# Nanobody design against a Chloroflexota nucleotidyl transferase domain protein

The target is a polymerase nucleotidyl transferase domain-containing protein from Chloroflexota, and the sequence used may be a single domain of it. The site combines hydrophobic side chains on helices and strands with a cluster of aspartates.

Target sequence: MPHSKVTPKRQKLAVRRQSRNSKRAIPAITPIGSDAPVSKTLPKAVRRIVRELRPQKIILFGSYAYGNPTPDSDVDLLVIMESDAPRTERFLAVARLLRPRVFPLDLLVHTPKEIHHSLTHRDFFIQEITSRGKVLYERSG

Starting nanobody (VHH, 114 residues): QVQLVESGGGLVQAEGSLRLSCLVSGDISRLYVAGWYRQAPGKQREFVARINDADYTYYADSVRGRFTISKDNSKKTLYLQMGSLQPEDTAVYYCRLKGPNIYWGQGTQVTVSS

Predicted structure:
């Protein structure tokens, strides 16, 4: 990760492109059947997940991160957390914290080891999520 | 490039069974979130069934107990086993895959005669 600007114009442009989605505000779309916009409900959901499960990272992807969401669009989340539990149990642990459901949800829950494997084995979906997605939470240290 | 091709549709008598398949080809490593939708003449496309990365399944109330969704990541194929078919199940059935984009198949016709 470059912290210095040794070649400022080229490095600044590359850094700006890499971080562009991270600076984008969460769209204020009110889902069908909800009384609050995702811009207000999603940060609350993230805080609950972080408090209860202590994940390494939470990434928003799909239309809310880099597209044009509509009121029937899913909120697409990748939660990266250490766990010895099977994928089904990890999914349920996160999913129950999001009840009652206030937005349509697509949820992926992967360990850091699984993400590393995907990134080294040409998993283009995970590659796009981790490169273009909006980081909603990242554990420091 | 990702392509979805449905197969297994056809004409069947009421109370009969069909198994739909959706073969996924192209740059996809696994079926993360996949599902079936259907559209009857003169109606809007409606949700039928969905299976996610954790193999959790969801069904429309109208098909719960009669239809079973499954997938095989090694064959990159999504399935819909349809039992106890009724005339109101007549529709074009579409598979849908969520990846870098939303991908849809061309559809396969299911016709249930009384």

All structures and binding effects described here are computed, and none is measured. Numbering is sequential along each chain and follows no antibody scheme.

In the starting model, the binder's CDR1 lies against target L108, H110 and the stretch from D123 to I126. CDR2 meets the target helix carrying R87, T88, F91 and L92. In CDR3, K98 forms salt bridges with target D74, D76 and D106. Each design is made from and compared with the template, meaning the best design so far, initially the starting nanobody.

## CDR3 and the target helix around F125

When you put P100K into the binder, predicted affinity for the target roughly holds. The CDR3 proline rests against target F125, whereas the lysine lies along target E128, with no salt bridge evident despite their opposite charges. One contact seems to be traded for another of similar worth, and the template stays as it is.

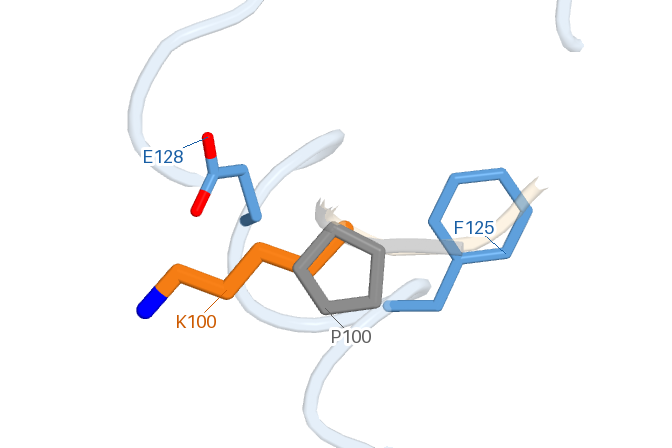
P100K near target F125 and E128, with the old binder laid onto the new pose; close-ups show the old side chain in gray, the new one in orange and target residues in blue. Each close-up shows one of several predicted models, with close polar atoms joined by dashes; a bond that most other predictions lack is treated as absent in the text.

## CDR1 and CDR2 across the target strand and helices

Swapping in N52Y, D53K and Y56M is expected to leave the nanobody a far weaker binder of the target. In the template's CDR2, D53 forms a salt bridge with target R87, hydrogen-bonds to H110 and touches L108. Binder Y56 lies against target F91 and L92, while binder N52 only grazes F91. The variant cannot be placed reliably, so its contacts are unknown. A lysine facing an arginine is a plausible liability, but its effect cannot be separated from the others, and none of the three is kept.

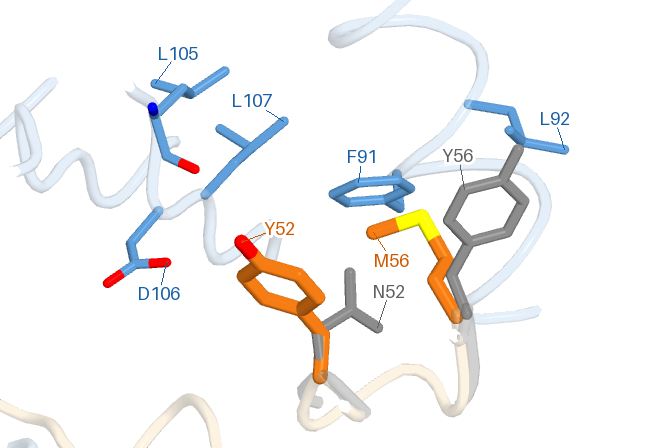
Y56M and N52Y, with the variant laid onto the template's pose, near target F91, L92 and D106.

Per the model, the combination of R30D, Y32I and Y56F probably impairs recognition of the target severely. R30D removes a positive charge near target R87, which in principle should help. However, binder Y32 sits among target L108, H110, F125 and I126 and hydrogen-bonds to D123, and isoleucine has neither its ring nor its hydroxyl. Y56F also removes a hydroxyl, beside target F91 and L92. No dependable pose emerges, so the lost ring at position 32 is only a suspect. The template is unchanged.

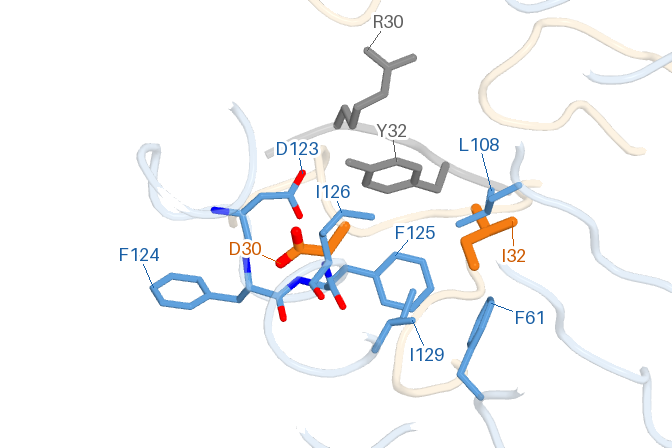
Y32I and R30D, with the variant laid onto the template's pose, near target L108, D123, F125 and I126.

When Y32W, V33F and G99S are introduced, the modelled complex with the target is tighter. Binder W32 keeps the tyrosine's neighbours, though it gives up the hydrogen bond to target D123. Binder V33 hardly reaches target D106 and L108, whereas F33 presses against both and against F125. In CDR3, S99 skims target F125 much as glycine does, and P100 gains contact with target E128. Fuller hydrophobic packing is a reasonable explanation, although no single replacement can take the credit. This design becomes the template.

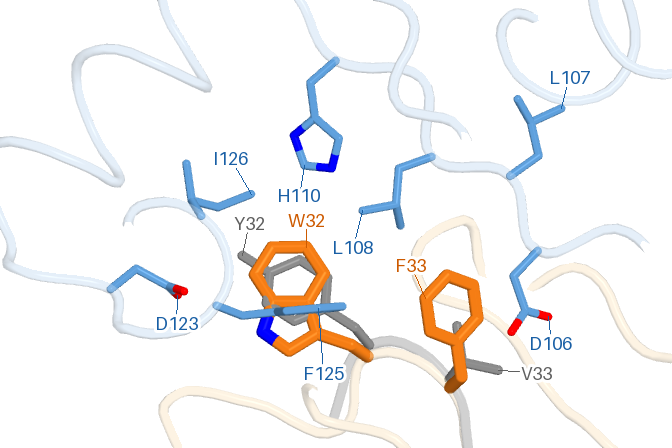
Y32W and V33F among target D106, L108, H110, D123, F125 and I126.

W32L against this target: probable impairment, predicted to be large. Tryptophan spans target L108, H110, D123, F125 and I126, while leucine reaches only F125. A new salt bridge from binder R30 to target D123 and contact between binder F33 and target F61 do not make up the loss. This single replacement suggests that position 32 needs the breadth of an aromatic ring, with hydrophobicity alone falling short. W32 stays.

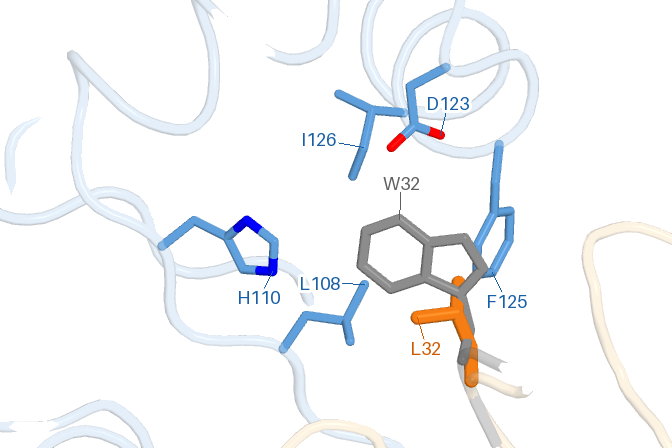
W32L beside target L108, H110, D123, F125 and I126.

When you put F33R into the binder, computed affinity for the target falls. Arginine forms a salt bridge with target D106 and still touches F125, but it loses the phenylalanine's contact with L108. The pose shifts, taking binder W32 away from target H110 and D123, and binder R30 away from target R87. The better charge arrangement apparently does not repay the disturbed packing, so the template keeps F33.

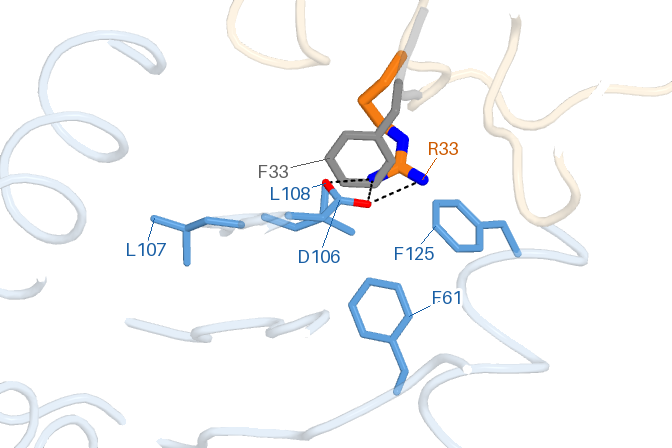
F33R beside target D106, L108 and F125.

## The F91 helix and the neighbouring aromatic patch

Swapping in Y58W is predicted to leave the nanobody about as good a binder of the target. This CDR2 tyrosine only brushes target R101, while the larger tryptophan reaches target F91. The added contact brings no clear benefit, perhaps because the position is peripheral, and it is not carried forward.

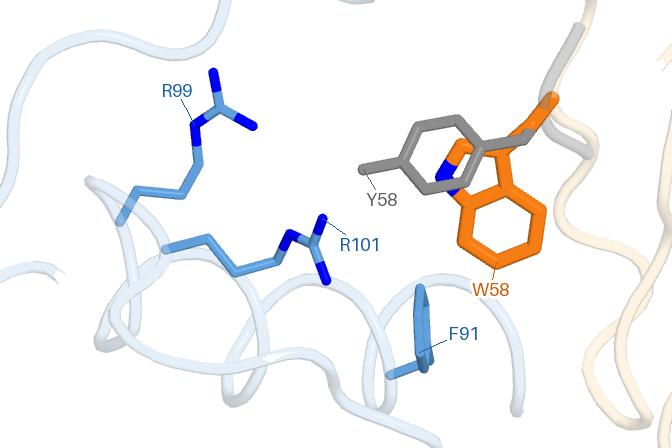
Y58W near target F91, R99 and R101.

Per the model, F33L with A54G and Y56L probably impairs recognition of the target to a large degree. In the template, F33 covers target D106, L108 and F125, A54 nestles against target R87 and F91, and Y56 covers target F91 and L92. Every replacement shrinks a side chain, and glycine also loosens the backbone. Lost packing is a likely cause, but the variant has no trustworthy pose to confirm it. The template stands.

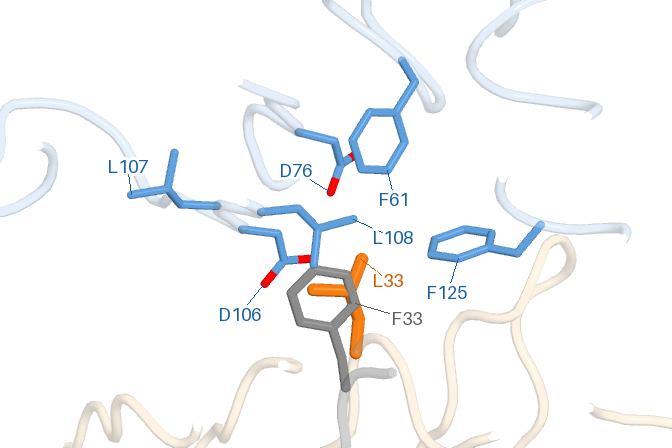
F33L near target F61, D106, L108 and F125.

When W32Y, F33V and P100S are introduced, the complex is predicted to be about as tight as the template's. The first two restore the starting residues: Y32 regains its hydrogen bond to target D123, and V33 scarcely reaches target D106. In CDR3, S100 hydrogen-bonds to target E128 and S99 settles against target F125. These contacts may offset the reduced CDR1 packing, so W32 with F33 is not the only workable arrangement. With no clear gain, the template retains both, along with P100.

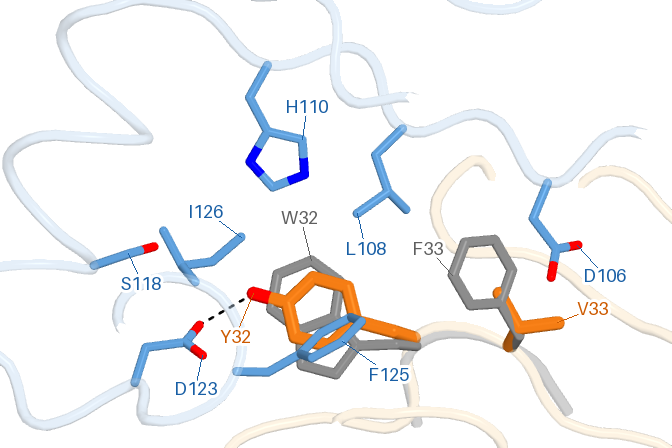
W32Y and F33V among target D106, L108, H110, D123 and F125.

D27S, S29Y and Y56W together: probable impairment, and a large one in the model. Binder S27 lacks the aspartate's contact with target F124. Binder Y29 touches target D123 but replaces the serine's hydrogen bond to it with one to target H117. Binder W56 meets target F91 and L92 just as tyrosine does. These modest contact changes do not readily explain the size of the loss, and the design is set aside.

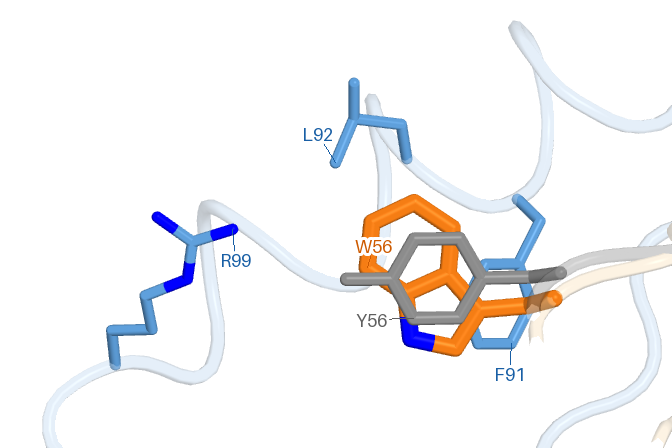
Y56W beside target F91, L92 and R99.

When you put S29N, R50K and A54M into the binder, predicted affinity falls sharply. Binder N29 loses the hydrogen bond to target D123. Binder M54 still touches target R87 but lacks alanine's contact with F91 and its backbone hydrogen bond to T88. Binder W32 also leaves target H110, and binder D53 leaves target L108.

There are gains too. Where the template's R50 sits near the like-charged target R101, K50 pairs with target D106 and hydrogen-bonds to the L105 backbone. Binder R96 pairs with target D74, and binder F33 reaches target F61. The losses appear to outweigh them, and the template is unchanged.

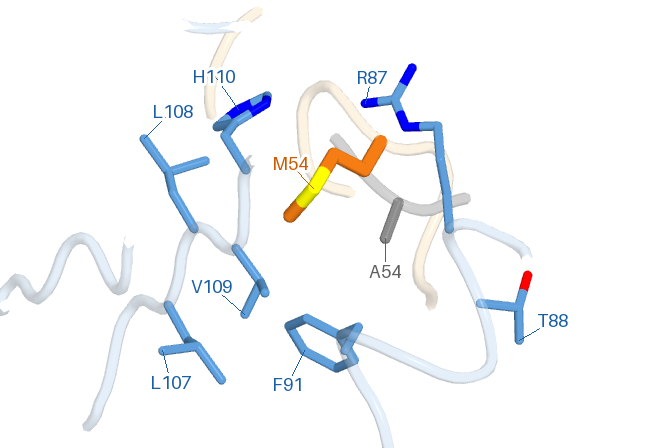
A54M near target R87, T88, F91 and H110.

Swapping in A54K alone is expected to leave the nanobody a much weaker binder of the target. Alanine fits against target R87 and F91, close enough for a backbone hydrogen bond to T88. The lysine variant has no reliable placement. A long side chain probably cannot fit here, and its positive charge may also repel target R87. A54 is retained.

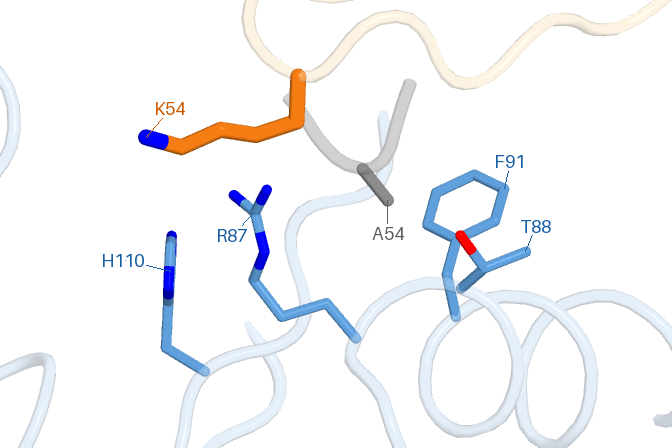
A54K beside target R87, T88, F91 and H110.

## The F124 and F125 pair and the strand around D106

Per the model, P100V probably enhances recognition of the target. Proline contacts target F125 and E128, whereas valine lies against target F124 and F125, and binder S99 now rests on F125 as well. A compact, branched hydrocarbon plausibly suits these adjacent rings. Lysine and serine at this position both engage target E128, in designs with no clear predicted gain. The P100V design becomes the template.

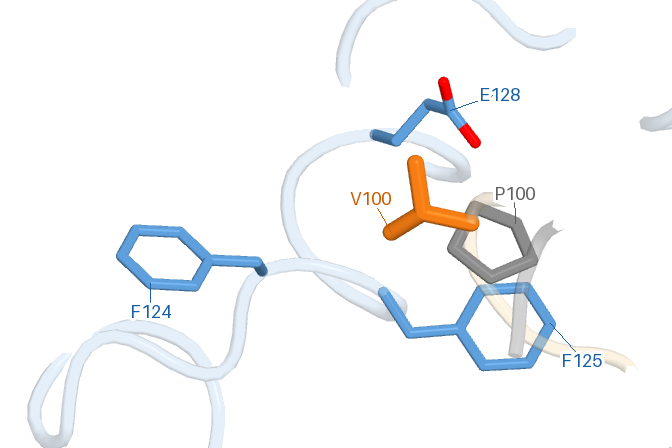
P100V beside target F124, F125 and E128.

When N52L, D53Q and S99K are introduced, the computed complex is far weaker. Binder L52 makes fuller contact with target F91 and reaches D106. Binder Q53 touches target F91 and L108 and hydrogen-bonds to the V109 backbone, but the aspartate's links to target R87 and H110 are gone. Binder K99 loses target F125. The pose shifts, bringing binder Y56 to target A95 while detaching binder D27 and S29 and separating binder A54 from target R87. Losing the charge at position 53 may unseat the binder, though that replacement is not tested alone. None of the three is kept.

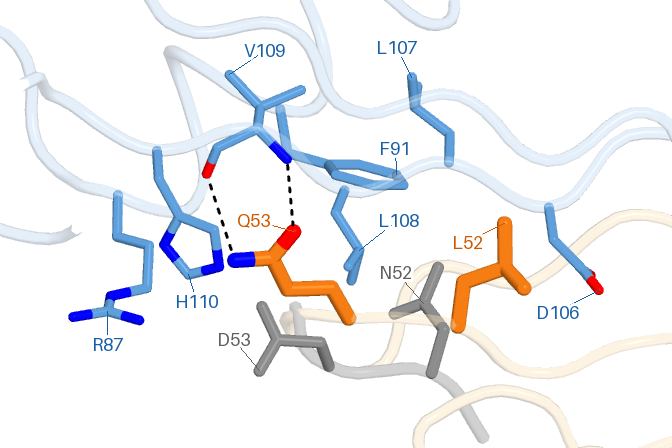
D53Q and N52L among target R87, F91, D106, L108, V109 and H110.

D27E, F33N and A54R together: probable impairment, computed to be severe. The variant cannot be positioned with confidence. D27E lengthens the side chain that meets target F124, F33N puts a small polar group where a ring covers target L108 and F125, and A54R brings bulk and positive charge toward target R87. The last resembles A54K and might be enough to explain the loss, but the others may contribute. The template stands.

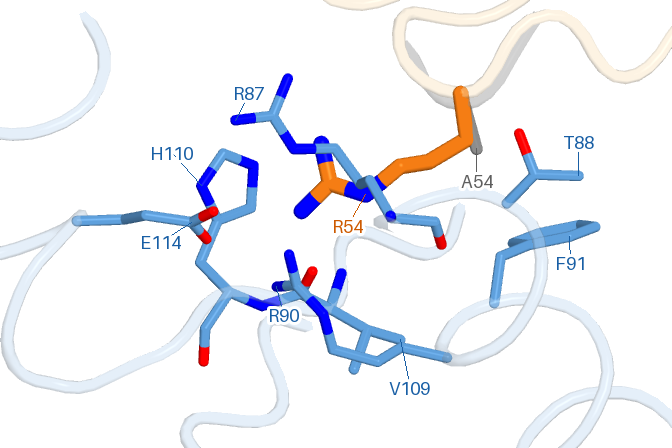
A54R, with the variant laid onto the template's pose, near target R87, T88, R90 and F91.

When you put F33Q, R50K and A54L into the binder, predicted affinity drops steeply. Binder Q33 hydrogen-bonds to target D106 but gives up L108 and F125. Binder R50 has no stable partner in this template, while K50 bonds to target D74 and the L105 backbone, and binder R96 also pairs with D74. Binder L54 stays against target R87 and F91 but loses the backbone hydrogen bond to T88. The pose shifts, and binder D27, S29 and W32 lose target F124, D123 and H110, respectively. New polar contacts again seem a poor exchange for close fit, and the design is not kept.

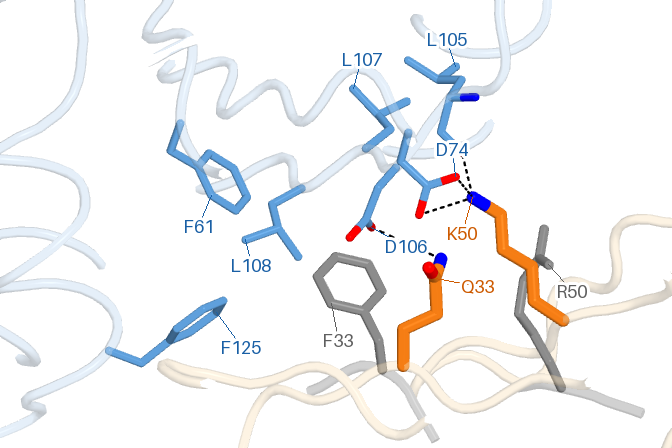
F33Q and R50K near target D74, L105, D106, L108 and F125.

## The interface as a whole

The best design carries Y32W, V33F, G99S and P100V. It is predicted to bind far better than the starting nanobody, and its interface is modelled with confidence.

Final sequence: QVQLVESGGGLVQAEGSLRLSCLVSGDISRLWFAGWYRQAPGKQREFVARINDADYTYYADSVRGRFTISKDNSKKTLYLQMGSLQPEDTAVYYCRLKSVNIYWGQGTQVTVSS

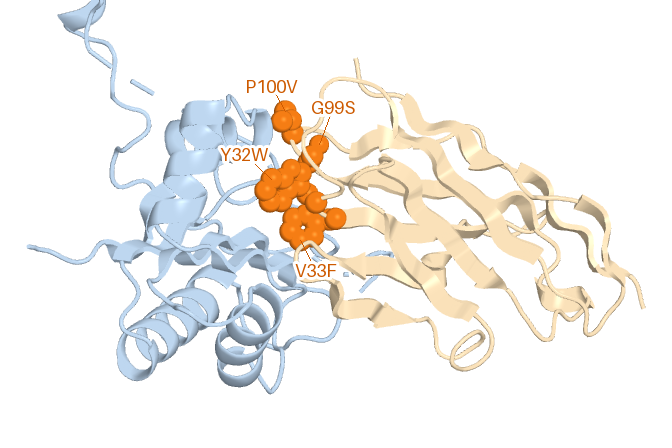
The whole final complex, with the target in pale blue, the binder in pale orange and the side chains that differ from the start as orange spheres.

The predictions favor a binder that covers target L108, F124, F125 and I126 with well-fitting hydrophobic groups. That means an aromatic ring at binder position 32, either tryptophan or tyrosine, and valine at 100. At binder position 33, phenylalanine does better than arginine, although valine is workable in one combination.

In CDR2, the predictions favor alanine at 54, close against the target helix. They are also consistent with keeping D53 opposite target R87 and H110, and Y56 over target F91 and L92, though both are only replaced alongside other residues. The same caution applies to binder D27 and S29, which meet target F124 and D123, and to binder S99 on target F125. Binder K98 pairs with the target's aspartate cluster in both the starting and final models, but it is never varied.

The changes to avoid, on these predictions, are an aliphatic residue at binder position 32, a long or positively charged one at 54, and probably the loss of the acid at 53. Extra salt bridges do not rescue the modelled designs that disturb the close fit of CDR1 and CDR2.